# Antibody Fv replacements against a bacterial DUF433 domain-containing protein

Target, a bacterial DUF433 domain-containing protein: MSPKIQRHFIQKTPGVCGGNARIRDTRIPVWTLVSFRQQGASEEELLRNYPVLTPEDLKIAWSYYEEHAQEIDRVIADDT

Starting Fv, numbered sequentially along each chain: VH: EVQLQQSGTVLARPGTSVKMSCKASGYTFRFPELHWVKQRPGQGLEWIGSIVLHNGDTNYKQKFKGKAKLTAVTSASTAYMEVNSLTNEDSAVYYCTRMDLNNNFDYWGQGTLVTVSA VL: DIQMTQTTSSLSASLGDRVTIGCRASQDIDKYLNWYQQKPDGAVRLLIYYASHLHSGVPSRFSGSGSGTHFSLTISNLEQEDIGTYFCHQSRDLPFTFGSGTKLEIK

Predicted complex (target, then binder):
Amino acid sequence: MSPKIQRHFIQKTPGVCGGNARIRDTRIPVWTLVSFRQQGASEEELLRNYPVLTPEDLKIAWSYYEEHAQEIDRVIADDT
Amino acid sequence: EVQLQQSGTVLARPGTSVKMSCKASGYTFRFPELHWVKQRPGQGLEWIGSIVLHNGDTNYKQKFKGKAKLTAVTSASTAYMEVNSLTNEDSAVYYCTRMDLNNNFDYWGQGTLVTVSA
Amino acid sequence: DIQMTQTTSSLSASLGDRVTIGCRASQDIDKYLNWYQQKPDGAVRLLIYYASHLHSGVPSRFSGSGSGTHFSLTISNLEQEDIGTYFCHQSRDLPFTFGSGTKLEIK
């Protein structure tokens, strides 16, 4: 039986994605996924366009947004 | 269509500096990470560093810290790289390229040739 | 730093051939492996990203495979326009690193 490997998390790294919360070691920020969903993108479309992501990654991103809405909303507004 | 237009060929003397440019067009600034890559004649590709056009945040490969300086003018969609204290080892083609969300360089500039000679 | 090794520095092949170019990482990079083509005039373009995904506009005769530390690029049905140098690139960890390149000539 293989030991469990941590698969899904959100992190911030200075100099990567502007320091914004991102999915694991990818360069996909939570704010970007939230912004695309707000513009009407489906989960199937997101997974098709970003093959590094899994459905579980999207769930973690949505959960992060629910708990950090002010942070994410501010980044989305600044990008506009 | 995304385009990265780089400044022209530079002939420089040892000990001087060069500043080259990369103008981005055809995309929004949502993820404007521009990266710089060095290629010496007849050799492979070496990553120098990156800059986020929106806020100026940088990353450098350790050997280029203090040697290369990355800056940007957001309103002009232009990134700059300055290489100081030029030596023959700095003679190369310097590419700017865009980092995509899928962790790849999906668009490349045409390259800027820098030749350092006495 | 993660070292990327392309053991074949050059190869010569005929039109219509299938060629495979290998790339090895010094440590596990998952699928964060990309392939680029550099034309003789210096122009660089992305071919394959995330080990096996074809970039938009790249002919389907290009394909990539592998994960972890061993990767390959396959070019089927070689055409004259495929002349150039092919580089692998790991984008898992900074500093990003490239293989030394494999020069492909048609003869």

All structures and binding outcomes here are computer predictions, scored from a modelled interface rather than measured.

## The CDR-H3 contacts and their surroundings

VH L101I + VL Y50F is inferior by the score to the starting design. Originally, VH Leu101 rests against target Tyr50, and VL Tyr50 against target Pro51 and Val52. The mutant cannot be placed reliably, so it is unclear whether the shifted branch or the missing hydroxyl matters.

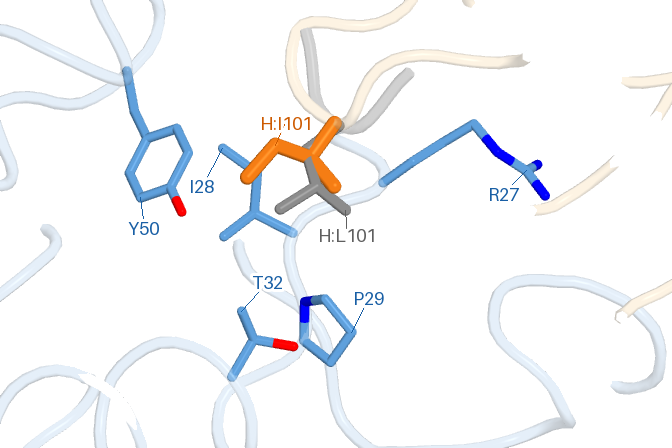
VH L101I near target Thr32 and Tyr50, with the old side chain gray, the new one orange and target residues blue. In every panel, a dashed line is a polar contact in that particular model; some don't hold up in repeat predictions, and the text doesn't count them.

VH R30N + VH N103E scores about level with the start and is not kept. Asn30 trades a salt bridge to target Asp79 for a hydrogen bond and loses contact with Trp31. Glu103 does the reverse at target Arg27, replacing a backbone hydrogen bond with a salt bridge. VH Glu33 and VL Tyr32 also lose hydrogen bonds, so gains and losses may cancel.

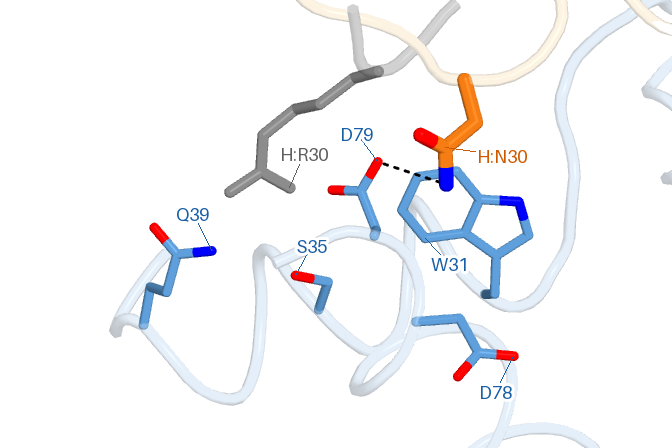
VH R30N near target Trp31 and Asp79.

VH F31L + VH N103Y gives an inferior score and no dependable pose. Leucine removes the ring lying against target Trp31, while tyrosine adds bulk where Asn103 bonds to the target Arg27 backbone. Either could disturb the fit.

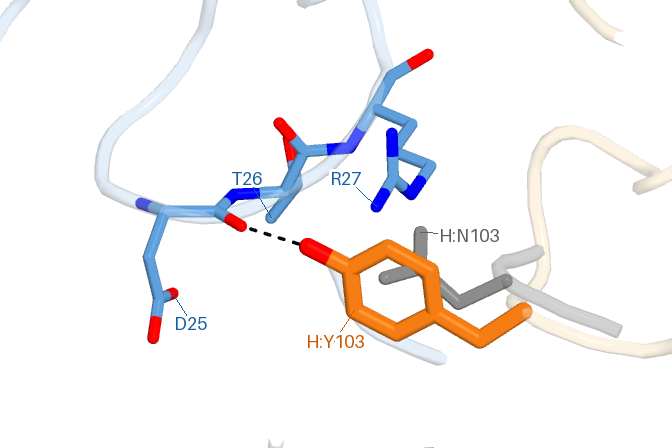
VH N103Y near target Asp25, Thr26 and Arg27.

VL Y32R + VL H53Y + VL F96L is inferior to the start. The original residues respectively hydrogen-bond to target Asp25, contact Pro51 and graze Arg27. With the mutant's placement uncertain, the cause cannot be assigned.

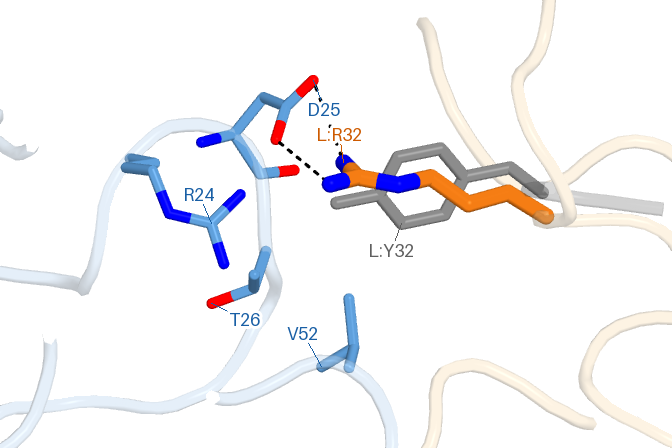
VL Y32R near target Arg24, Asp25 and Val52.

The score for VH R30E + VL Y49E is inferior, with no convincing complex. Glu30 turns the partner of target Asp79 into a like charge, and Glu49 puts a carboxylate where a framework ring meets target Pro51. Both are plausible penalties.

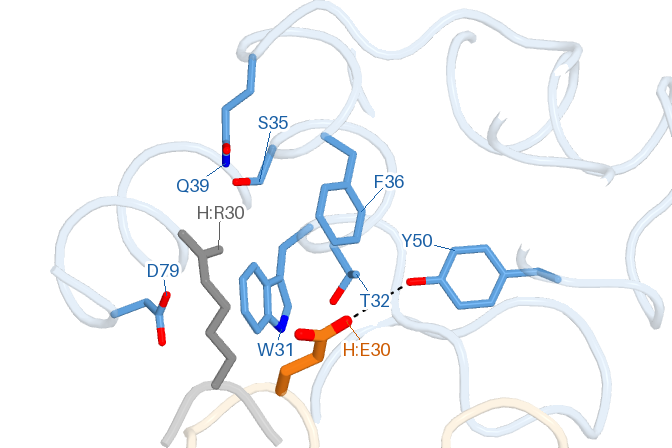
VH R30E near target Trp31 and Asp79.

## The loop around target Asp25 and Arg27

VH N103G + VL Y32R + VL S91G is superior by the score and becomes the best design so far. VL Arg32 replaces the tyrosine's hydrogen bond and packing with a salt bridge and backbone hydrogen bond to target Asp25, although it lies near the positive Arg24. VL Arg92 loses its Asp25 bridge in this model. Neither glycine makes a steady contact, so the Asn103 bond to target Arg27 disappears. The new charge pair may help, but Y32R also appears in an inferior mutant and cannot take sole credit.

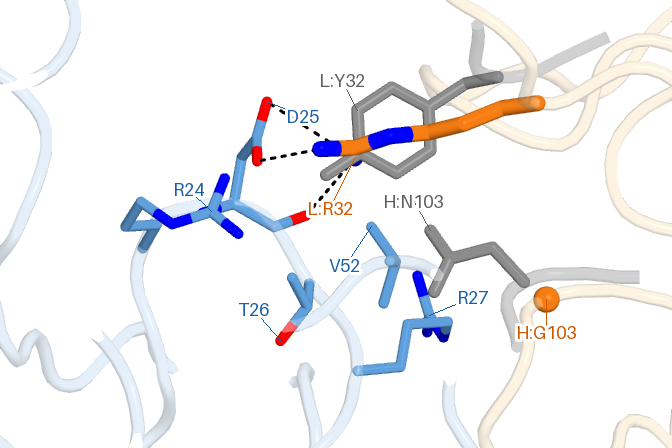
VL Y32R and VH N103G near target Arg24, Asp25 and Arg27.

VH F31L + VH N59D + VL Y50L is far inferior to the best design so far and yields no trustworthy pose. It removes rings that meet target Trp31, Pro51 and Val52. Aspartate also lacks the amide donor that Asn59 may use to bond to the target Gly15 backbone.

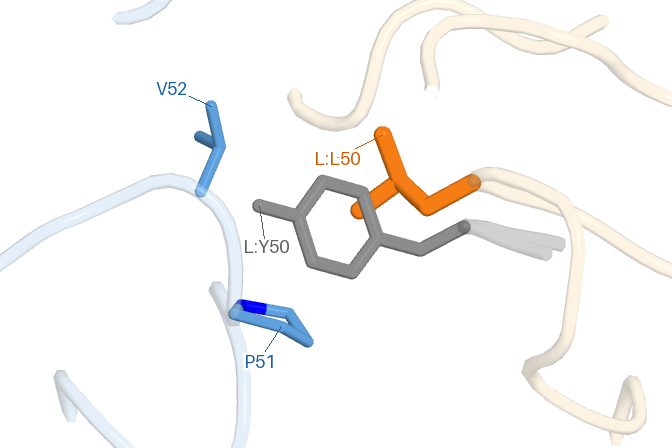
VL Y50L near target Pro51 and Val52.

With VH M99A + VL R32Q, the score is far inferior and the binding mode unresolved. Alanine probably cannot reach target Arg27 as methionine does, and neutral glutamine cannot keep the salt bridge to Asp25.

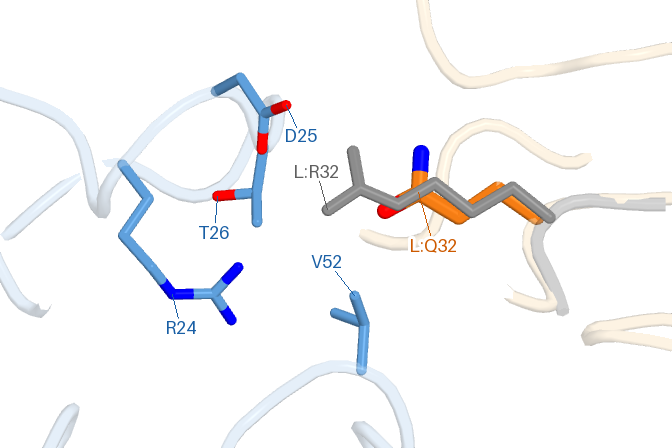
VL R32Q near target Arg24 and Asp25.

VL R32Y + VL Y50R also proves far inferior, without a reliable pose. Restoring Tyr32 gives up the charge pair with target Asp25, while Arg50 brings a charge to the nonpolar Pro51 and Val52. Since the starting design accommodates Tyr32, suspicion falls partly on Arg50.

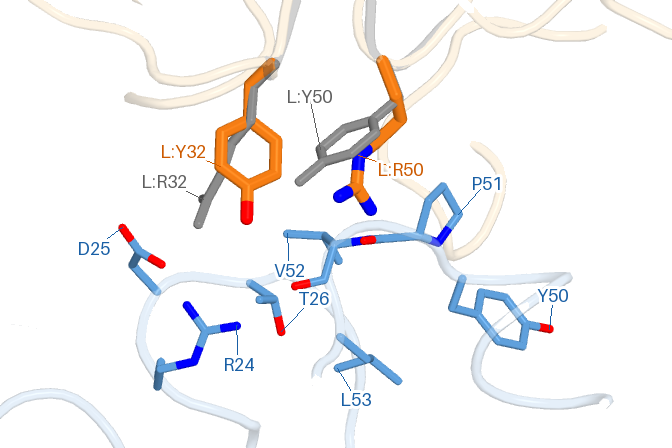
VL R32Y and VL Y50R, laid onto the earlier design's pose, near target Asp25, Pro51 and Val52.

## CDR-H2 and the glycine-rich target loop

VH N59I + VL Y49L scores as inferior. Ile59 packs against target Gly15 but cannot make the asparagine's hydrogen bond, and Leu49 loses the tyrosine's contact with target Pro51. VH Phe31 and Val52 gain packing on target Gly18 and Gly15, apparently too little to compensate.

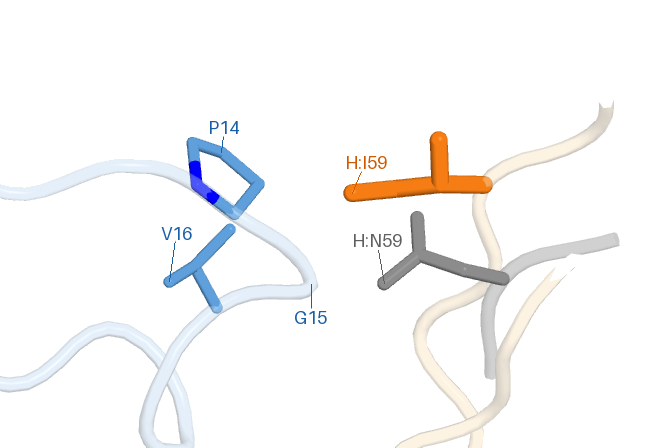
VH N59I near target Pro14, Gly15 and Val16.

VH V52A alone earns a superior score and is carried forward. Valine only brushes target Gly15 and Gly18, and alanine only Gly18. The gains lie elsewhere: VH Asp57 now packs against target Gly18 and bonds to the Gly19 backbone, while VH Leu101 reaches target Phe36. The smaller side chain may let the surfaces settle closer.

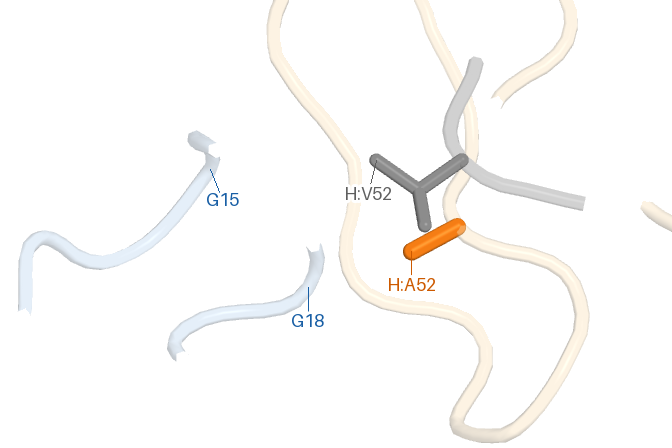
VH V52A near target Gly15 and Gly18.

VH D57Y + VL L94I is inferior to the best design so far. Tyr57 lies against target Pro14 and Gly15, giving up the aspartate's backbone bonds to Gly15 and Gly19. VL position 94 shifts its faint contact from target Val16 to Arg27. The VH Glu33 bond to target Cys17 and the VH Leu101 contact with Phe36 also vanish, suggesting a displaced interface.

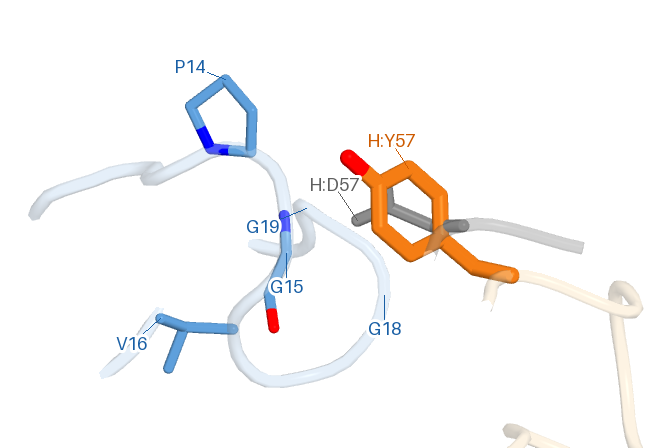
VH D57Y near target Pro14, Gly15 and Gly19.

For VH N55T + VL R32P, the score is far inferior and no credible pose emerges. The shorter threonine may miss the bond from Asn55 to the target Gly18 backbone. Proline removes the salt bridge to target Asp25 and could distort CDR-L1.

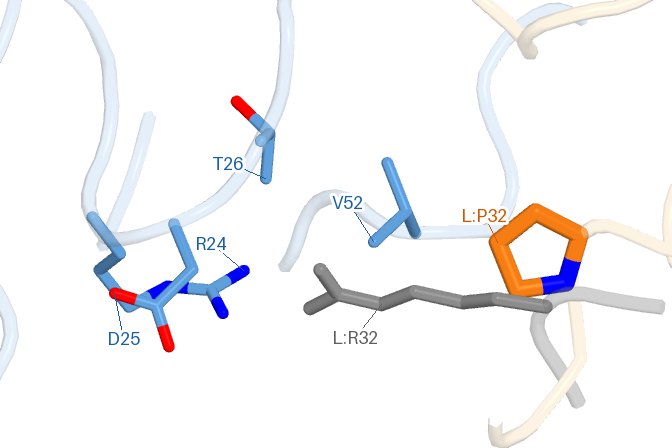
VL R32P near target Arg24 and Asp25.

## Charges facing target Arg27 and Asp25

VH P32L + VH M99E is superior by the score and becomes the best design so far. Glu99 keeps the methionine's packing against target Arg27 and adds a salt bridge. VH position 32 has no steady contact before or after, but neighbouring Arg30 gains backbone bonds to target Val75 and Ile76. Charge pairing and a freer CDR-H1 could both contribute.

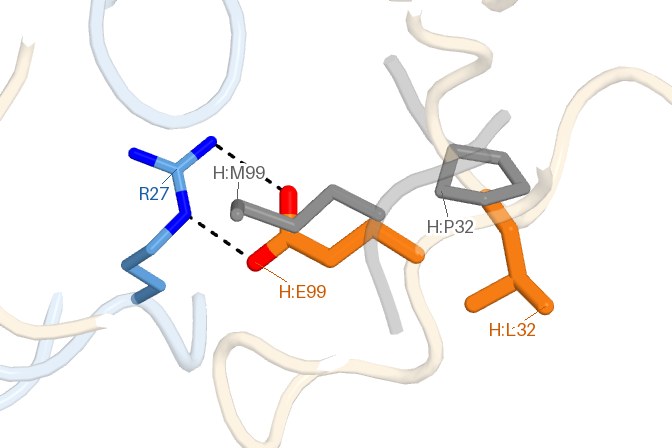
VH M99E and VH P32L, with target Arg27.

VH G103D + VL R92I gives a superior score, and both replacements are kept. Asp103, like glycine, only skims target Arg27. Ile92 gives up the Asp25 salt bridge that Arg92 has regained by this stage, while VL Arg32 no longer crowds target Arg24. Reduced positive charge near the target's arginines may explain the gain, although the contacts do not settle it.

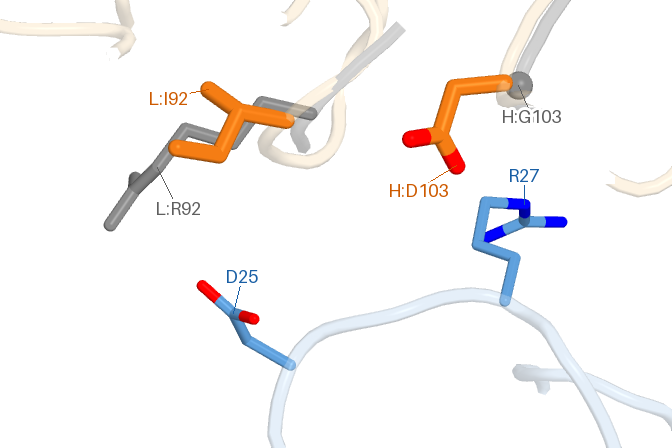
VL R92I and VH G103D near target Asp25 and Arg27.

VH H54S + VH D103G + VL L94F is inferior by the score. VH positions 54 and 103 make only marginal contacts before and after. Phe94 packs more fully than leucine against target Val16 and Arg27, and VH Glu33 gains packing on Cys17. However, VL Arg32 again approaches target Arg24, and this repulsion may outweigh the extra packing.

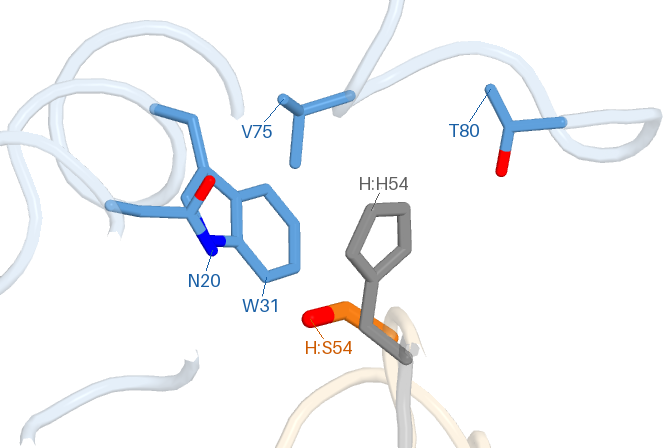
VH H54S near target Asn20, Trp31 and Val75.

## The overall best design

The overall best carries VH P32L + V52A + M99E + N103D and VL Y32R + S91G + R92I. It is far superior to the start by the score, and its interface is predicted with confidence.

Its sequence is: VH: EVQLQQSGTVLARPGTSVKMSCKASGYTFRFLELHWVKQRPGQGLEWIGSIALHNGDTNYKQKFKGKAKLTAVTSASTAYMEVNSLTNEDSAVYYCTREDLNDNFDYWGQGTLVTVSA VL: DIQMTQTTSSLSASLGDRVTIGCRASQDIDKRLNWYQQKPDGAVRLLIYYASHLHSGVPSRFSGSGSGTHFSLTISNLEQEDIGTYFCHQGIDLPFTFGSGTKLEIK

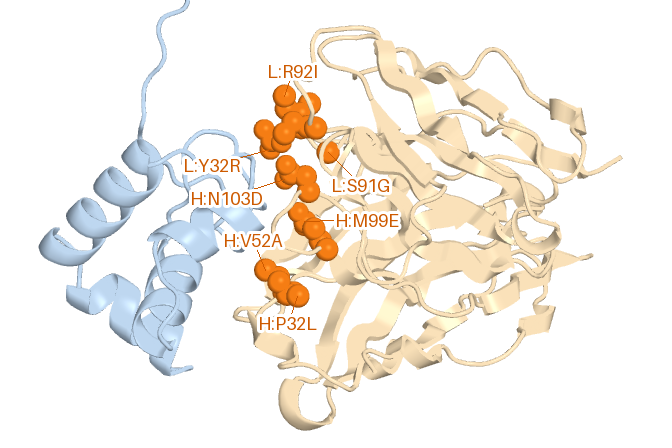
The whole final complex, with the target pale blue, the Fv pale orange and side chains that differ from the start as orange spheres.

## What this target wants from a binder

The predictions favor matched charges at the target's Asp25–Arg27 loop: glutamates at VH 33 and 99 for Arg27, and arginine at VL 32 for Asp25. A second arginine at VL 92 appears dispensable.

Along target Gly15–Gly19, they favor polar side chains that bond to the backbone, namely VH Glu33, Asn55, Asp57 and Asn59. A small residue at VH 52 is the only preference isolated by a single replacement.

The nonpolar patches appear to suit VH Phe31 against target Trp31, VH Leu101 against Thr32, Phe36 and Tyr50, and VL Tyr50 and His53 against Pro51. VH Arg30 and Asn102 add backbone bonds to target Val75 and Asn49.

On the evidence of combined replacements, the predictions argue against removing the rings at VH 31 and VL 50, placing charges against target Pro51, crowding Arg24 with positive charge, or trading hydrogen bonds to the glycine-rich loop for hydrophobic bulk.